# Interface edits in a nanobody designed against a STAS domain-containing protein

## The starting design and its pose

The starting design is a nanobody (VHH) modelled against a STAS domain-containing protein from Cellvibrionaceae, where it sits across a helix and a neighbouring strand. The target sequence may represent a single domain of that protein.

Target: MNAVASLEFGGDTLYVQGVVDFHSVVALLHAGNDWLRQQAPPSCQLDFSRITSCNSAATTLLLSWLRTAADVDKQVRVSALPERLRSLMDLGGLQDLVPAAG

Starting nanobody: QVQLVESGGGLVQAGASLRLSCAASGSTFSDSVPRMGWYRQAPGKQRELVAAIYLEIGTTNYADSVKGRFTISRDRAKNMVYLQMNSLKPEDTAVYYCNFKERGLFGSSESWGQGTQVTVSS

Backbone model:
């Protein structure tokens, strides 16, 4: 069974969990943006290792979070980007917006 | 608009527990994303976040100072949100406010309760 989409906040890391699609994306977007503005440290991480599936809505989610981090001058690392999400970013010509690994 | 009624505050000794309740009523945007939470304000200090819950996805968020001691939860059937406060300390003394926020395509809104006093004596 696919897990319901949610976020978990652990120190400097935002964990994305479950199914990221058009039904879940707006709630995830707002919750993550709130964390980035209000609680995330200046160096923080978005971790996608707990996603069970995603569609093109995930590109919107990632871009919104990256924009918010830039707005508040926070350095963001992206870890465990699923191959499907990487492919969706490439198809949209957005690969240059994803922070480099390591 | 959403109206909020808090209850459950009081005077307790350090180490005790309290459970705050917040009843929400009224109308919301049909495609909005609701968030409920608790803020607190001690005399002479700014209002600060204590705990929040994003109702559609169930995600919870806590201030560092209360993590592990406080738990936010909801009852969907009763439109209630709760704050279970364990291991209370004198520094938790404040007026606690319930907050409702929603964001959607046609705007956002935010509502506050009148507050409930929590006093923790040593």
């Amino acid at each position: 069974m696919n897990a319901v989409a949610s976020l978990e906040f652990g120190g400097d890391t935002l964990y994305v969990q479950g199914v990221v699609d058009f039904h879940s994306v707006v709630a995830l977007l707002h919750a993550g943006n709130d964390w980035l503005r209000q609680q995330a440290p200046p160096s923080c991480q978005l971790d996608f290792s707990r996603i069970t599936s995603c569609n093109s809505a995930a590109t919107t989610l990632l871009l919104s979070w990256l924009r918010t981090a830039a707005d508040v001058d926070k350095q963001v690392r992206v870890s465990a980007l699923p191959e499907r999400l990487r492919s969706l970013m490439d198809l949209g010509g957005l690969q240059d917006l994803v922070p480099a690994a390591g | 608009q959403v109206q909020l009624v808090e209850s459950g505050g009081g005077l307790v000794q350090a180490g005790a527990s309290l459970r705050l309740s917040c009843a929400a009523s009224g109308s919301t945007f049909s495609d909005s994303v609701p968030r409920m939470g608790w803020y607190r304000q001690a005399p002479g200090k700014q209002r600060e976040l204590v705990a929040a819950i994003y109702l559609e996805i169930g995600t919870t968020n806590y201030a560092d100072s209360v993590k592990g001691r406080f738990t936010i939860s909801r009852d969907r059937a009763k439109n209630m949100v709760y704050l279970q406060m364990n291991s209370l300390k004198p520094e938790d003394t404040a007026v606690y406010y319930c907050n409702f926020k929603e964001r959607g395509l046609f705007g956002s809104s935010e509502s506050w309760g009148q507050g409930t006093q929590v006093t923790v004596s040593s």

All structures and outcomes here are computed rather than measured, and real binding may differ. Residues are numbered sequentially along each chain, without an antibody numbering scheme.

On the helix, binder V33 in CDR1 rests against target V26, A27 and H30, while binder I57 in CDR2 covers target A27 and L28. The acidic target residue D34 forms salt bridges with binder R35 in CDR1 and R103 in CDR3, and a hydrogen bond with binder Y54 in CDR2. That tyrosine also lies against target A31 and D34, and R103 against target H30. Along the strand, binder T59 contacts target L7 and F9 and hydrogen-bonds to the L7 backbone. Binder N61 touches target F9, and both N61 and the backbone of framework residue Y62 hydrogen-bond to target Q39.

Each variant is made from, and compared with, the best design so far, called the parent. All edits are in the binder.

## CDR1 and CDR2 along the target helix

The first variant combines V33M, Y54V and I57V, and predicted affinity decreases sharply. In the parent, these residues cover the target helix from V26 to D34, but the variant has no reliable placement. Methionine lengthens the side chain at 33, whereas the valines shorten those at 54 and 57 and remove the hydroxyl that can bond to target D34. Any of these changes could be responsible.

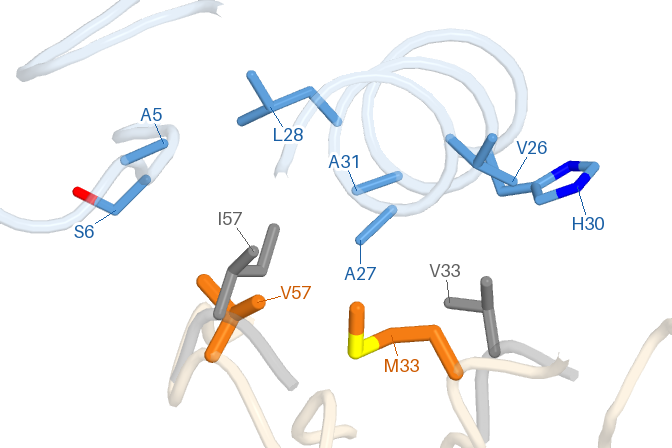
V33M and I57V, laid onto the parent's pose, with old side chains in gray, new ones in orange and target residues, including V26, A27, L28 and H30, in blue. In every panel, a dashed line is a polar contact in that particular model; the discussion ignores those that don't recur across predictions.

E56P, in CDR2, is predicted to destabilize the complex greatly. The glutamate only grazes target A27, so little direct contact is at stake, yet the variant cannot be positioned with confidence. Proline restricts the backbone and lacks an amide hydrogen, so it may distort the loop that presents binder Y54 and I57.

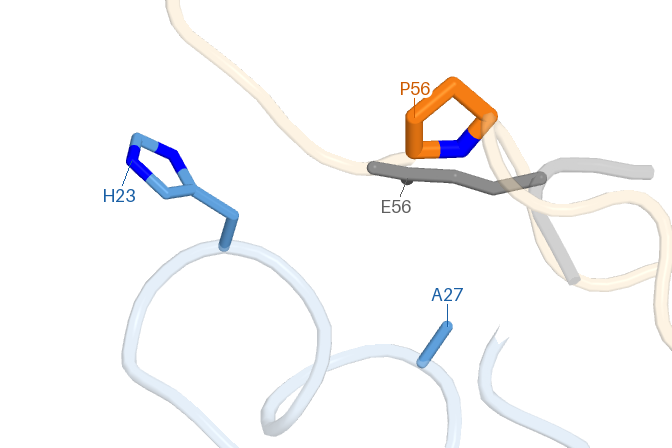
E56P beside target H23 and A27.

With V33I, E56Y and T59F together, predicted affinity falls steeply. All three edits add bulk: at the contact with target V26, A27 and H30, at the marginal contact with target A27, and beside target L7 and F9, respectively. No dependable pose results. Crowding is plausible, although this variant cannot show where it arises.

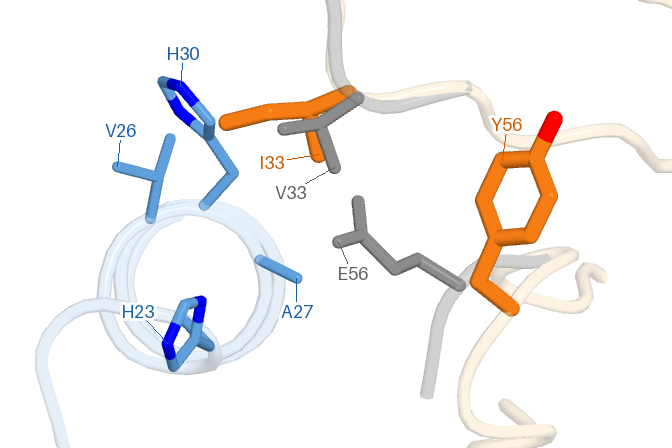
V33I and E56Y, laid onto the parent's pose, with target H23, V26, A27 and H30.

Y54N alone causes a large decrease in predicted affinity. The tyrosine lies over target A31 and D34 and hydrogen-bonds to the latter, and with asparagine the binding mode becomes uncertain. Asparagine can also donate hydrogen bonds, but it probably lacks the reach and the broad packing surface of the ring.

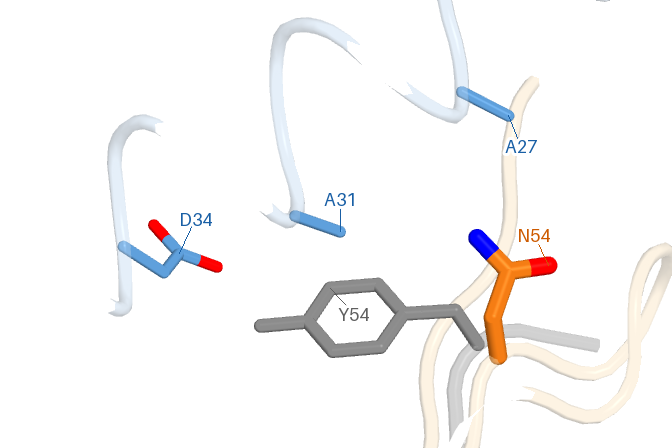
Y54N, superimposed on the parent's pose, with target A27, A31 and D34.

The combination of E56T, I57L and R103P is predicted to destabilize the complex severely. It alters a residue at the fringe of target A27, reshapes the side chain on target A27 and L28, and removes the arginine that meets target H30 and pairs with D34. No well-defined arrangement emerges. Losing that charge while constraining CDR3 with proline could be costly, but the edits are not separated here.

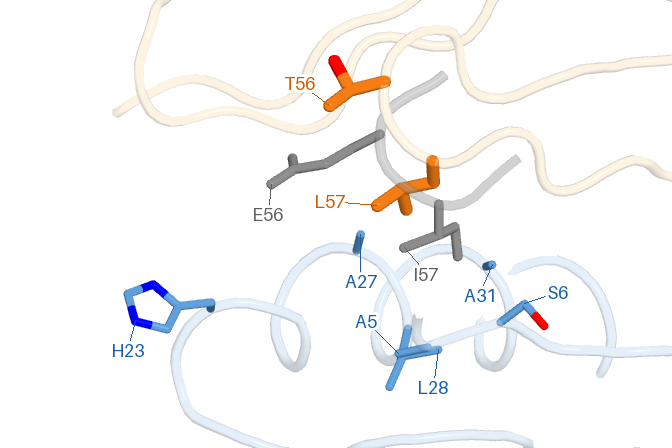
I57L and E56T, laid onto the parent's pose, near target A5, H23, A27 and L28.

When I57L is made by itself, predicted affinity drops substantially. Isoleucine fits against target A27 and L28, whereas the leucine variant lacks a trustworthy pose. The two side chains have the same size and similar hydrophobicity but branch at different carbons, which suggests that this site is sensitive to shape.

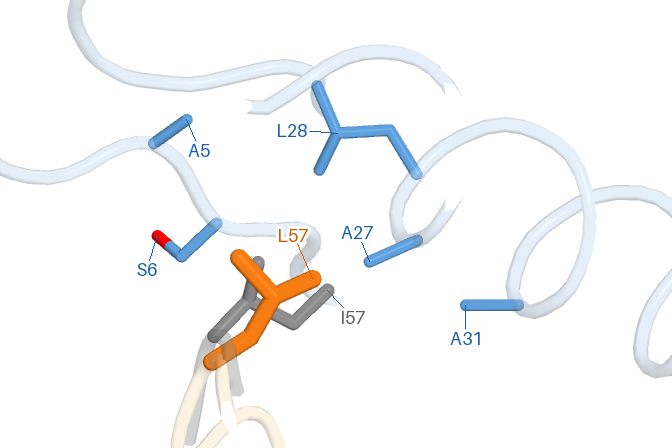
I57L with target A5, S6, A27, L28 and A31.

## The target strand and the polar contacts at D34 and Q39

T59S increases predicted affinity. Serine keeps the hydrogen bond to the backbone of target L7 but gives up threonine's packing against target L7 and F9. The hydroxyl therefore appears to be the useful part of this CDR2 residue, and removing the methyl group may let the loop settle more easily beside the strand. This variant becomes the parent.

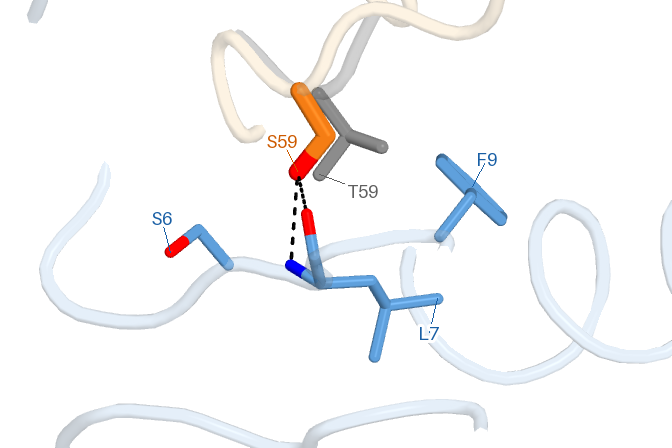
T59S next to target S6, L7 and F9.

For R103L, in CDR3, the predicted decrease in affinity is large. Leucine lies against target H30 and D34 but cannot reproduce arginine's salt bridge. Binder K101 now pairs with target D34, while binder V33 loses contact with target V26 and the binder Y62 backbone loses its bond to target Q39. The new salt bridge apparently does not compensate, perhaps because a purely nonpolar side chain is a poor neighbour for a carboxylate.

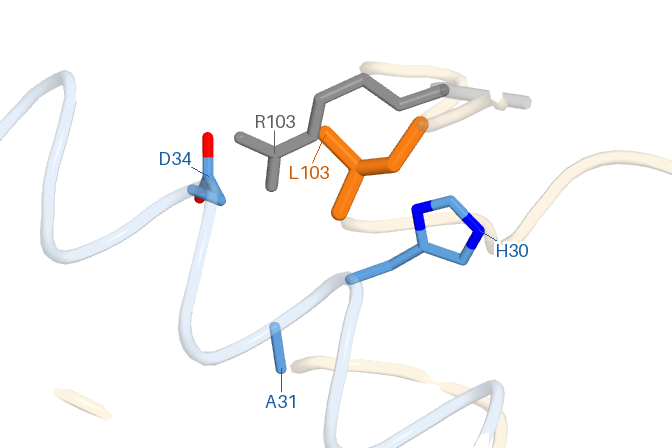
R103L, with the parent laid onto the variant's pose, beside target H30, A31 and D34.

N61D is predicted to destabilize the complex strongly. Asparagine touches target F9 and hydrogen-bonds to target Q39, but with aspartate the nanobody is not reliably placed. Since the shape hardly changes, the likely cause is a negative charge that is costly to desolvate beside the phenylalanine ring.

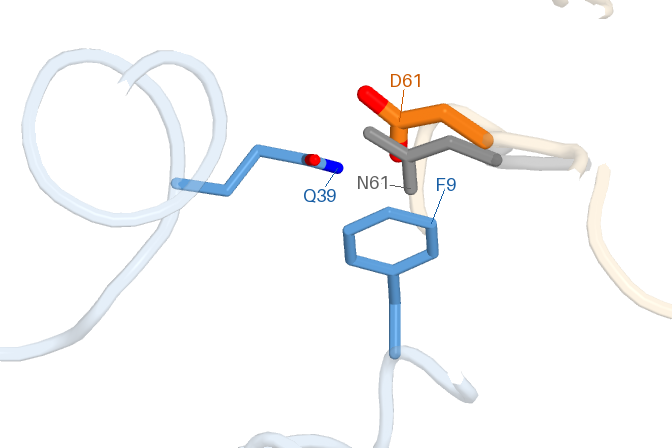
N61D, laid onto the parent's pose, with target F9 and Q39.

A variant carrying I57Y, S59M and R103I has far lower predicted affinity. In this parent, binder I57 sits among target A5, A27 and L28, S59 bonds to the target L7 backbone, and R103 engages target H30 and D34. The edits put a large ring at the first site and remove the polar groups at the others. The resulting pose is uncertain, and the loss cannot be assigned to any one edit.

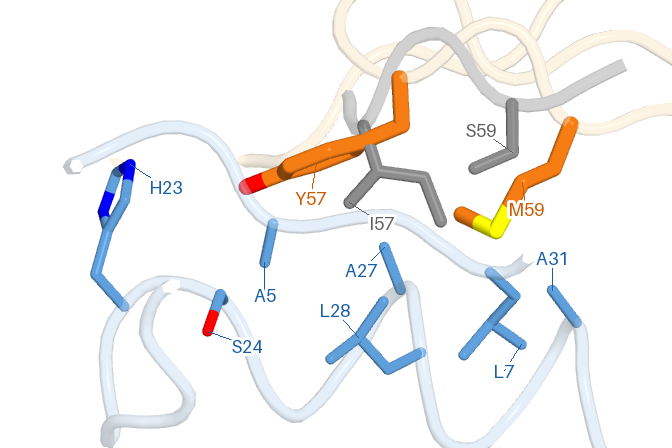
I57Y and S59M among target residues including A5, L7, A27 and L28.

S59L on its own greatly decreases predicted affinity. Leucine has no hydroxyl to offer the backbone of target L7, and no convincing pose is found. Together with the preference for serine over threonine, this suggests that the position suits a small hydrogen-bonding group better than added hydrophobic bulk.

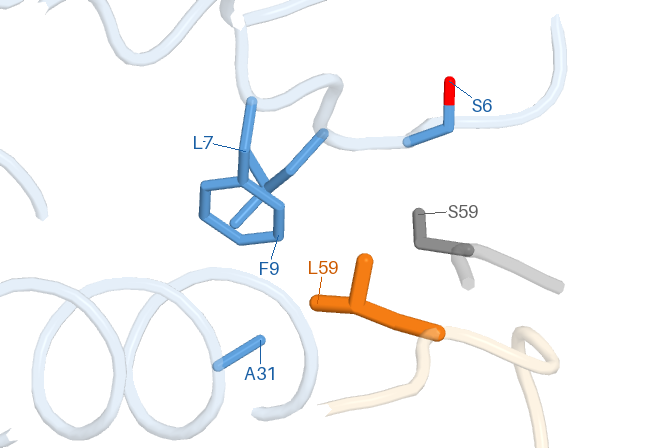
S59L with target S6, L7, F9 and A31.

Y54N, now made in the parent containing S59, is again predicted to destabilize the complex severely. Here the tyrosine contacts target F9 as well as A31 and D34, linking strand and helix while keeping its hydrogen bond to D34. Asparagine once more leaves the placement unresolved, so the apparent need for tyrosine holds with either residue at 59.

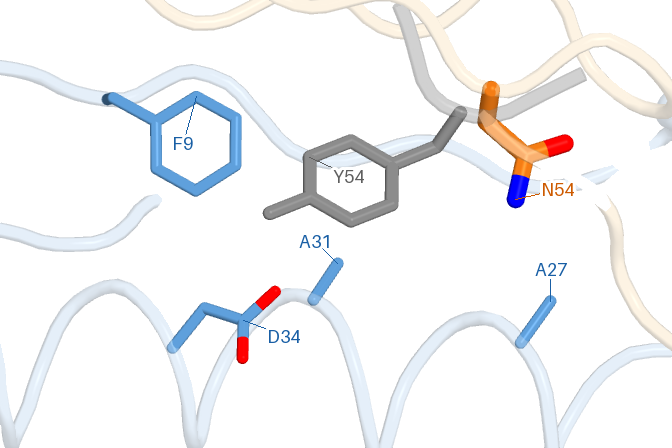
Y54N, laid onto the parent's pose, with target F9, A27, A31 and D34.

Together, T60K, N61W and R103Y are predicted to stabilize the complex. Lysine at 60, like threonine, only brushes target F9. Tryptophan at 61 exchanges the hydrogen bond to target Q39 for packing across both F9 and Q39. Tyrosine at 103 lies against target H30 and D34 and hydrogen-bonds to D34, which also gains a salt bridge from binder K101. Elsewhere, binder E56 settles against target A27 and binder S59 against target L7, while the V33 contact with target V26 and the Y62 backbone bond to target Q39 disappear.

The K101 salt bridge also appears with R103L, so it does not ensure a gain. Tyrosine's hydroxyl and tryptophan's broad ring may both help, but no edit can be credited individually. All three are carried forward in the new parent.

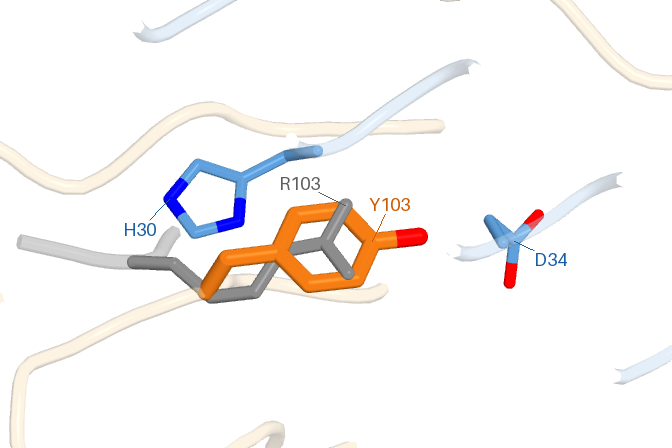
R103Y beside target H30 and D34.

## The rim of the interface and the side chains around target D34

With P34N, in the binder's CDR1, predicted affinity increases. Neither proline nor asparagine makes a persistent contact with the target. However, the adjacent binder V33 regains its contact with target V26, while binder E56 no longer rests on target A27. The effect is probably indirect, with release of the proline constraint allowing CDR1 to fit the helix better. This variant becomes the parent.

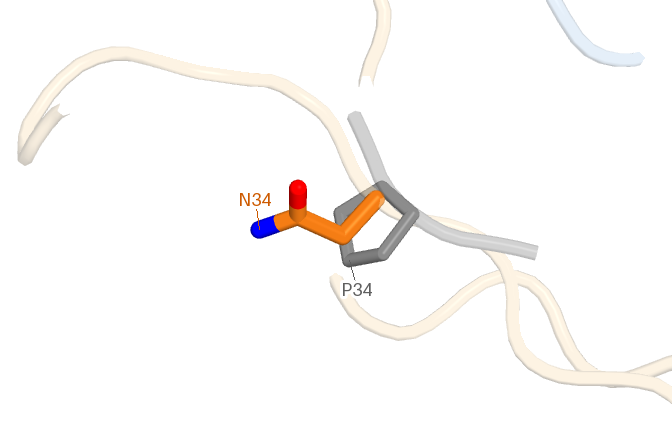
P34N in the binder, with no target residue near enough to be drawn.

Y54E brings a steep fall in predicted affinity. The ring that spans target F9, A31 and D34 is removed along with its hydrogen-bonding hydroxyl, and the complex has no dependable geometry. Glutamate would also place a negative charge beside target D34. Repulsion may contribute, although the results with neutral asparagine suggest that losing tyrosine is damaging enough.

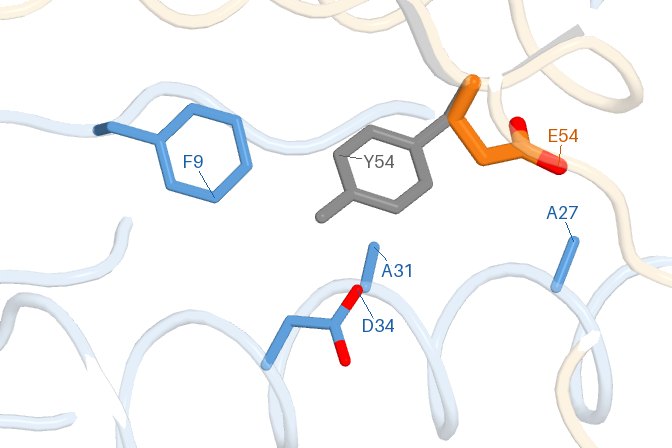
Y54E, superimposed on the parent's pose, with target F9, A27, A31 and D34.

Y103D is predicted to destabilize the complex by a wide margin. Whereas tyrosine covers target H30 and D34 and bonds to the latter, aspartate scarcely reaches H30. Binder I57 gains a contact with target L7, which evidently does not make up the difference. A short acidic side chain seems poorly suited to a position facing another carboxylate.

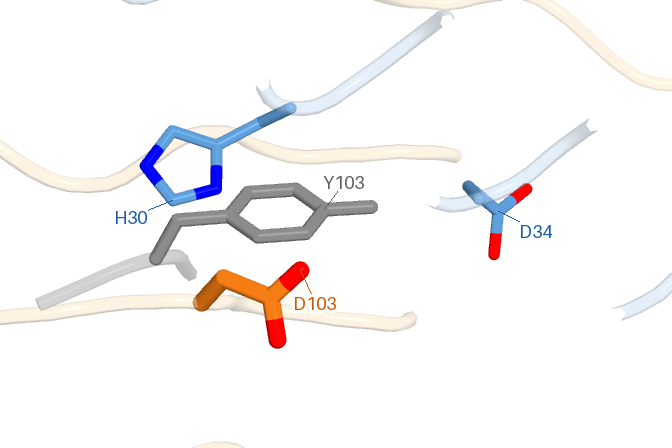
Y103D with target H30 and D34.

For K60W, in CDR2, predicted affinity decreases sharply. Lysine and tryptophan each make only glancing contact with target F9, and no other interaction is seen to change. The contacts do not explain this result.

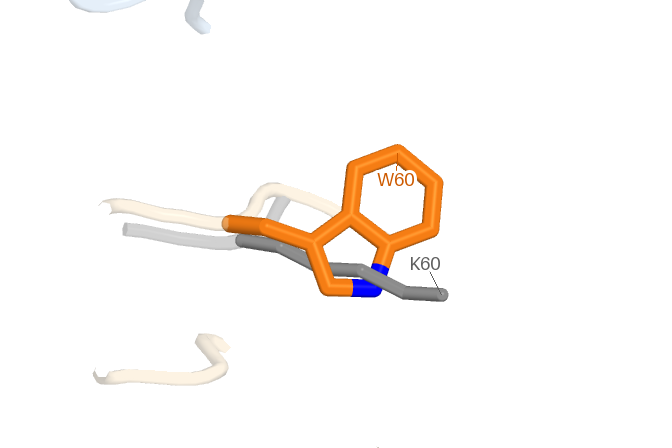
K60W, with no target residue close enough to be shown.

K60Y likewise lowers predicted affinity greatly. Tyrosine also remains at the fringe of target F9, so the contacts again offer no explanation. The two results could reflect a benefit from lysine's charge or a poor fit of aromatic rings in this part of the binder.

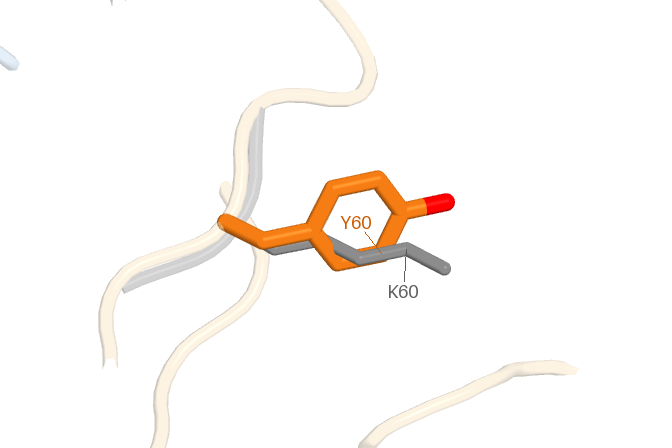
K60Y, with no target residue within drawing range.

## The resulting interface

The best design overall carries P34N, T59S, T60K, N61W and R103Y. Its predicted affinity is far higher than that of the starting design, and its interface is modelled with confidence.

Final nanobody: QVQLVESGGGLVQAGASLRLSCAASGSTFSDSVNRMGWYRQAPGKQRELVAAIYLEIGSKWYADSVKGRFTISRDRAKNMVYLQMNSLKPEDTAVYYCNFKEYGLFGSSESWGQGTQVTVSS

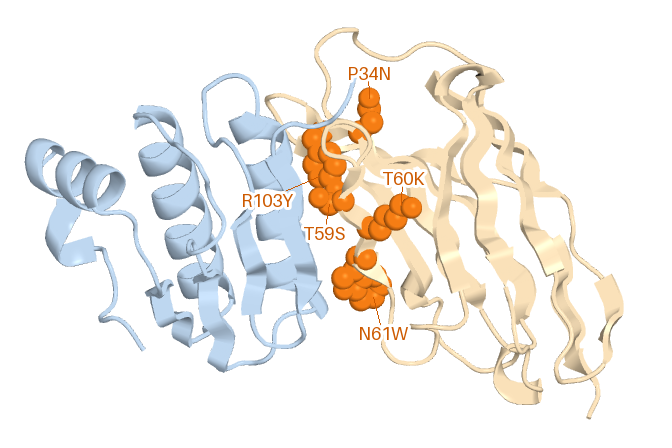
The whole final complex, with the target in pale blue, the binder in pale orange and side chains that differ from the starting design as orange spheres.

The predictions favor a binder that surrounds target D34 with positive charges and hydrogen-bond donors. Binder R35 and K101 supply the salt bridges, while Y54 and Y103 combine hydrogen bonding with ring packing, the former over target F9 and A31 and the latter over target H30. The nonpolar patch around target A27 is met by the β-branched binder residues V33 and I57, although only position 57 is tested alone. Beside the strand, the favored residue at binder position 59 is serine, which is small and can bond to the target L7 backbone. Tryptophan at binder position 61 covers target F9 and Q39 and is favored in combination with K60 and Y103. Away from direct contact, asparagine is preferred to proline at binder position 34.

The predictions disfavor acidic side chains at binder positions 54, 61 and 103, shorter replacements for Y54, leucine at 57, 59 or 103, proline at 56, and tryptophan or tyrosine at 60. Against this target, added bulk alone does not appear to help, and the favored side chains are those that fit the local shape while giving target D34 and the L7 backbone a polar partner.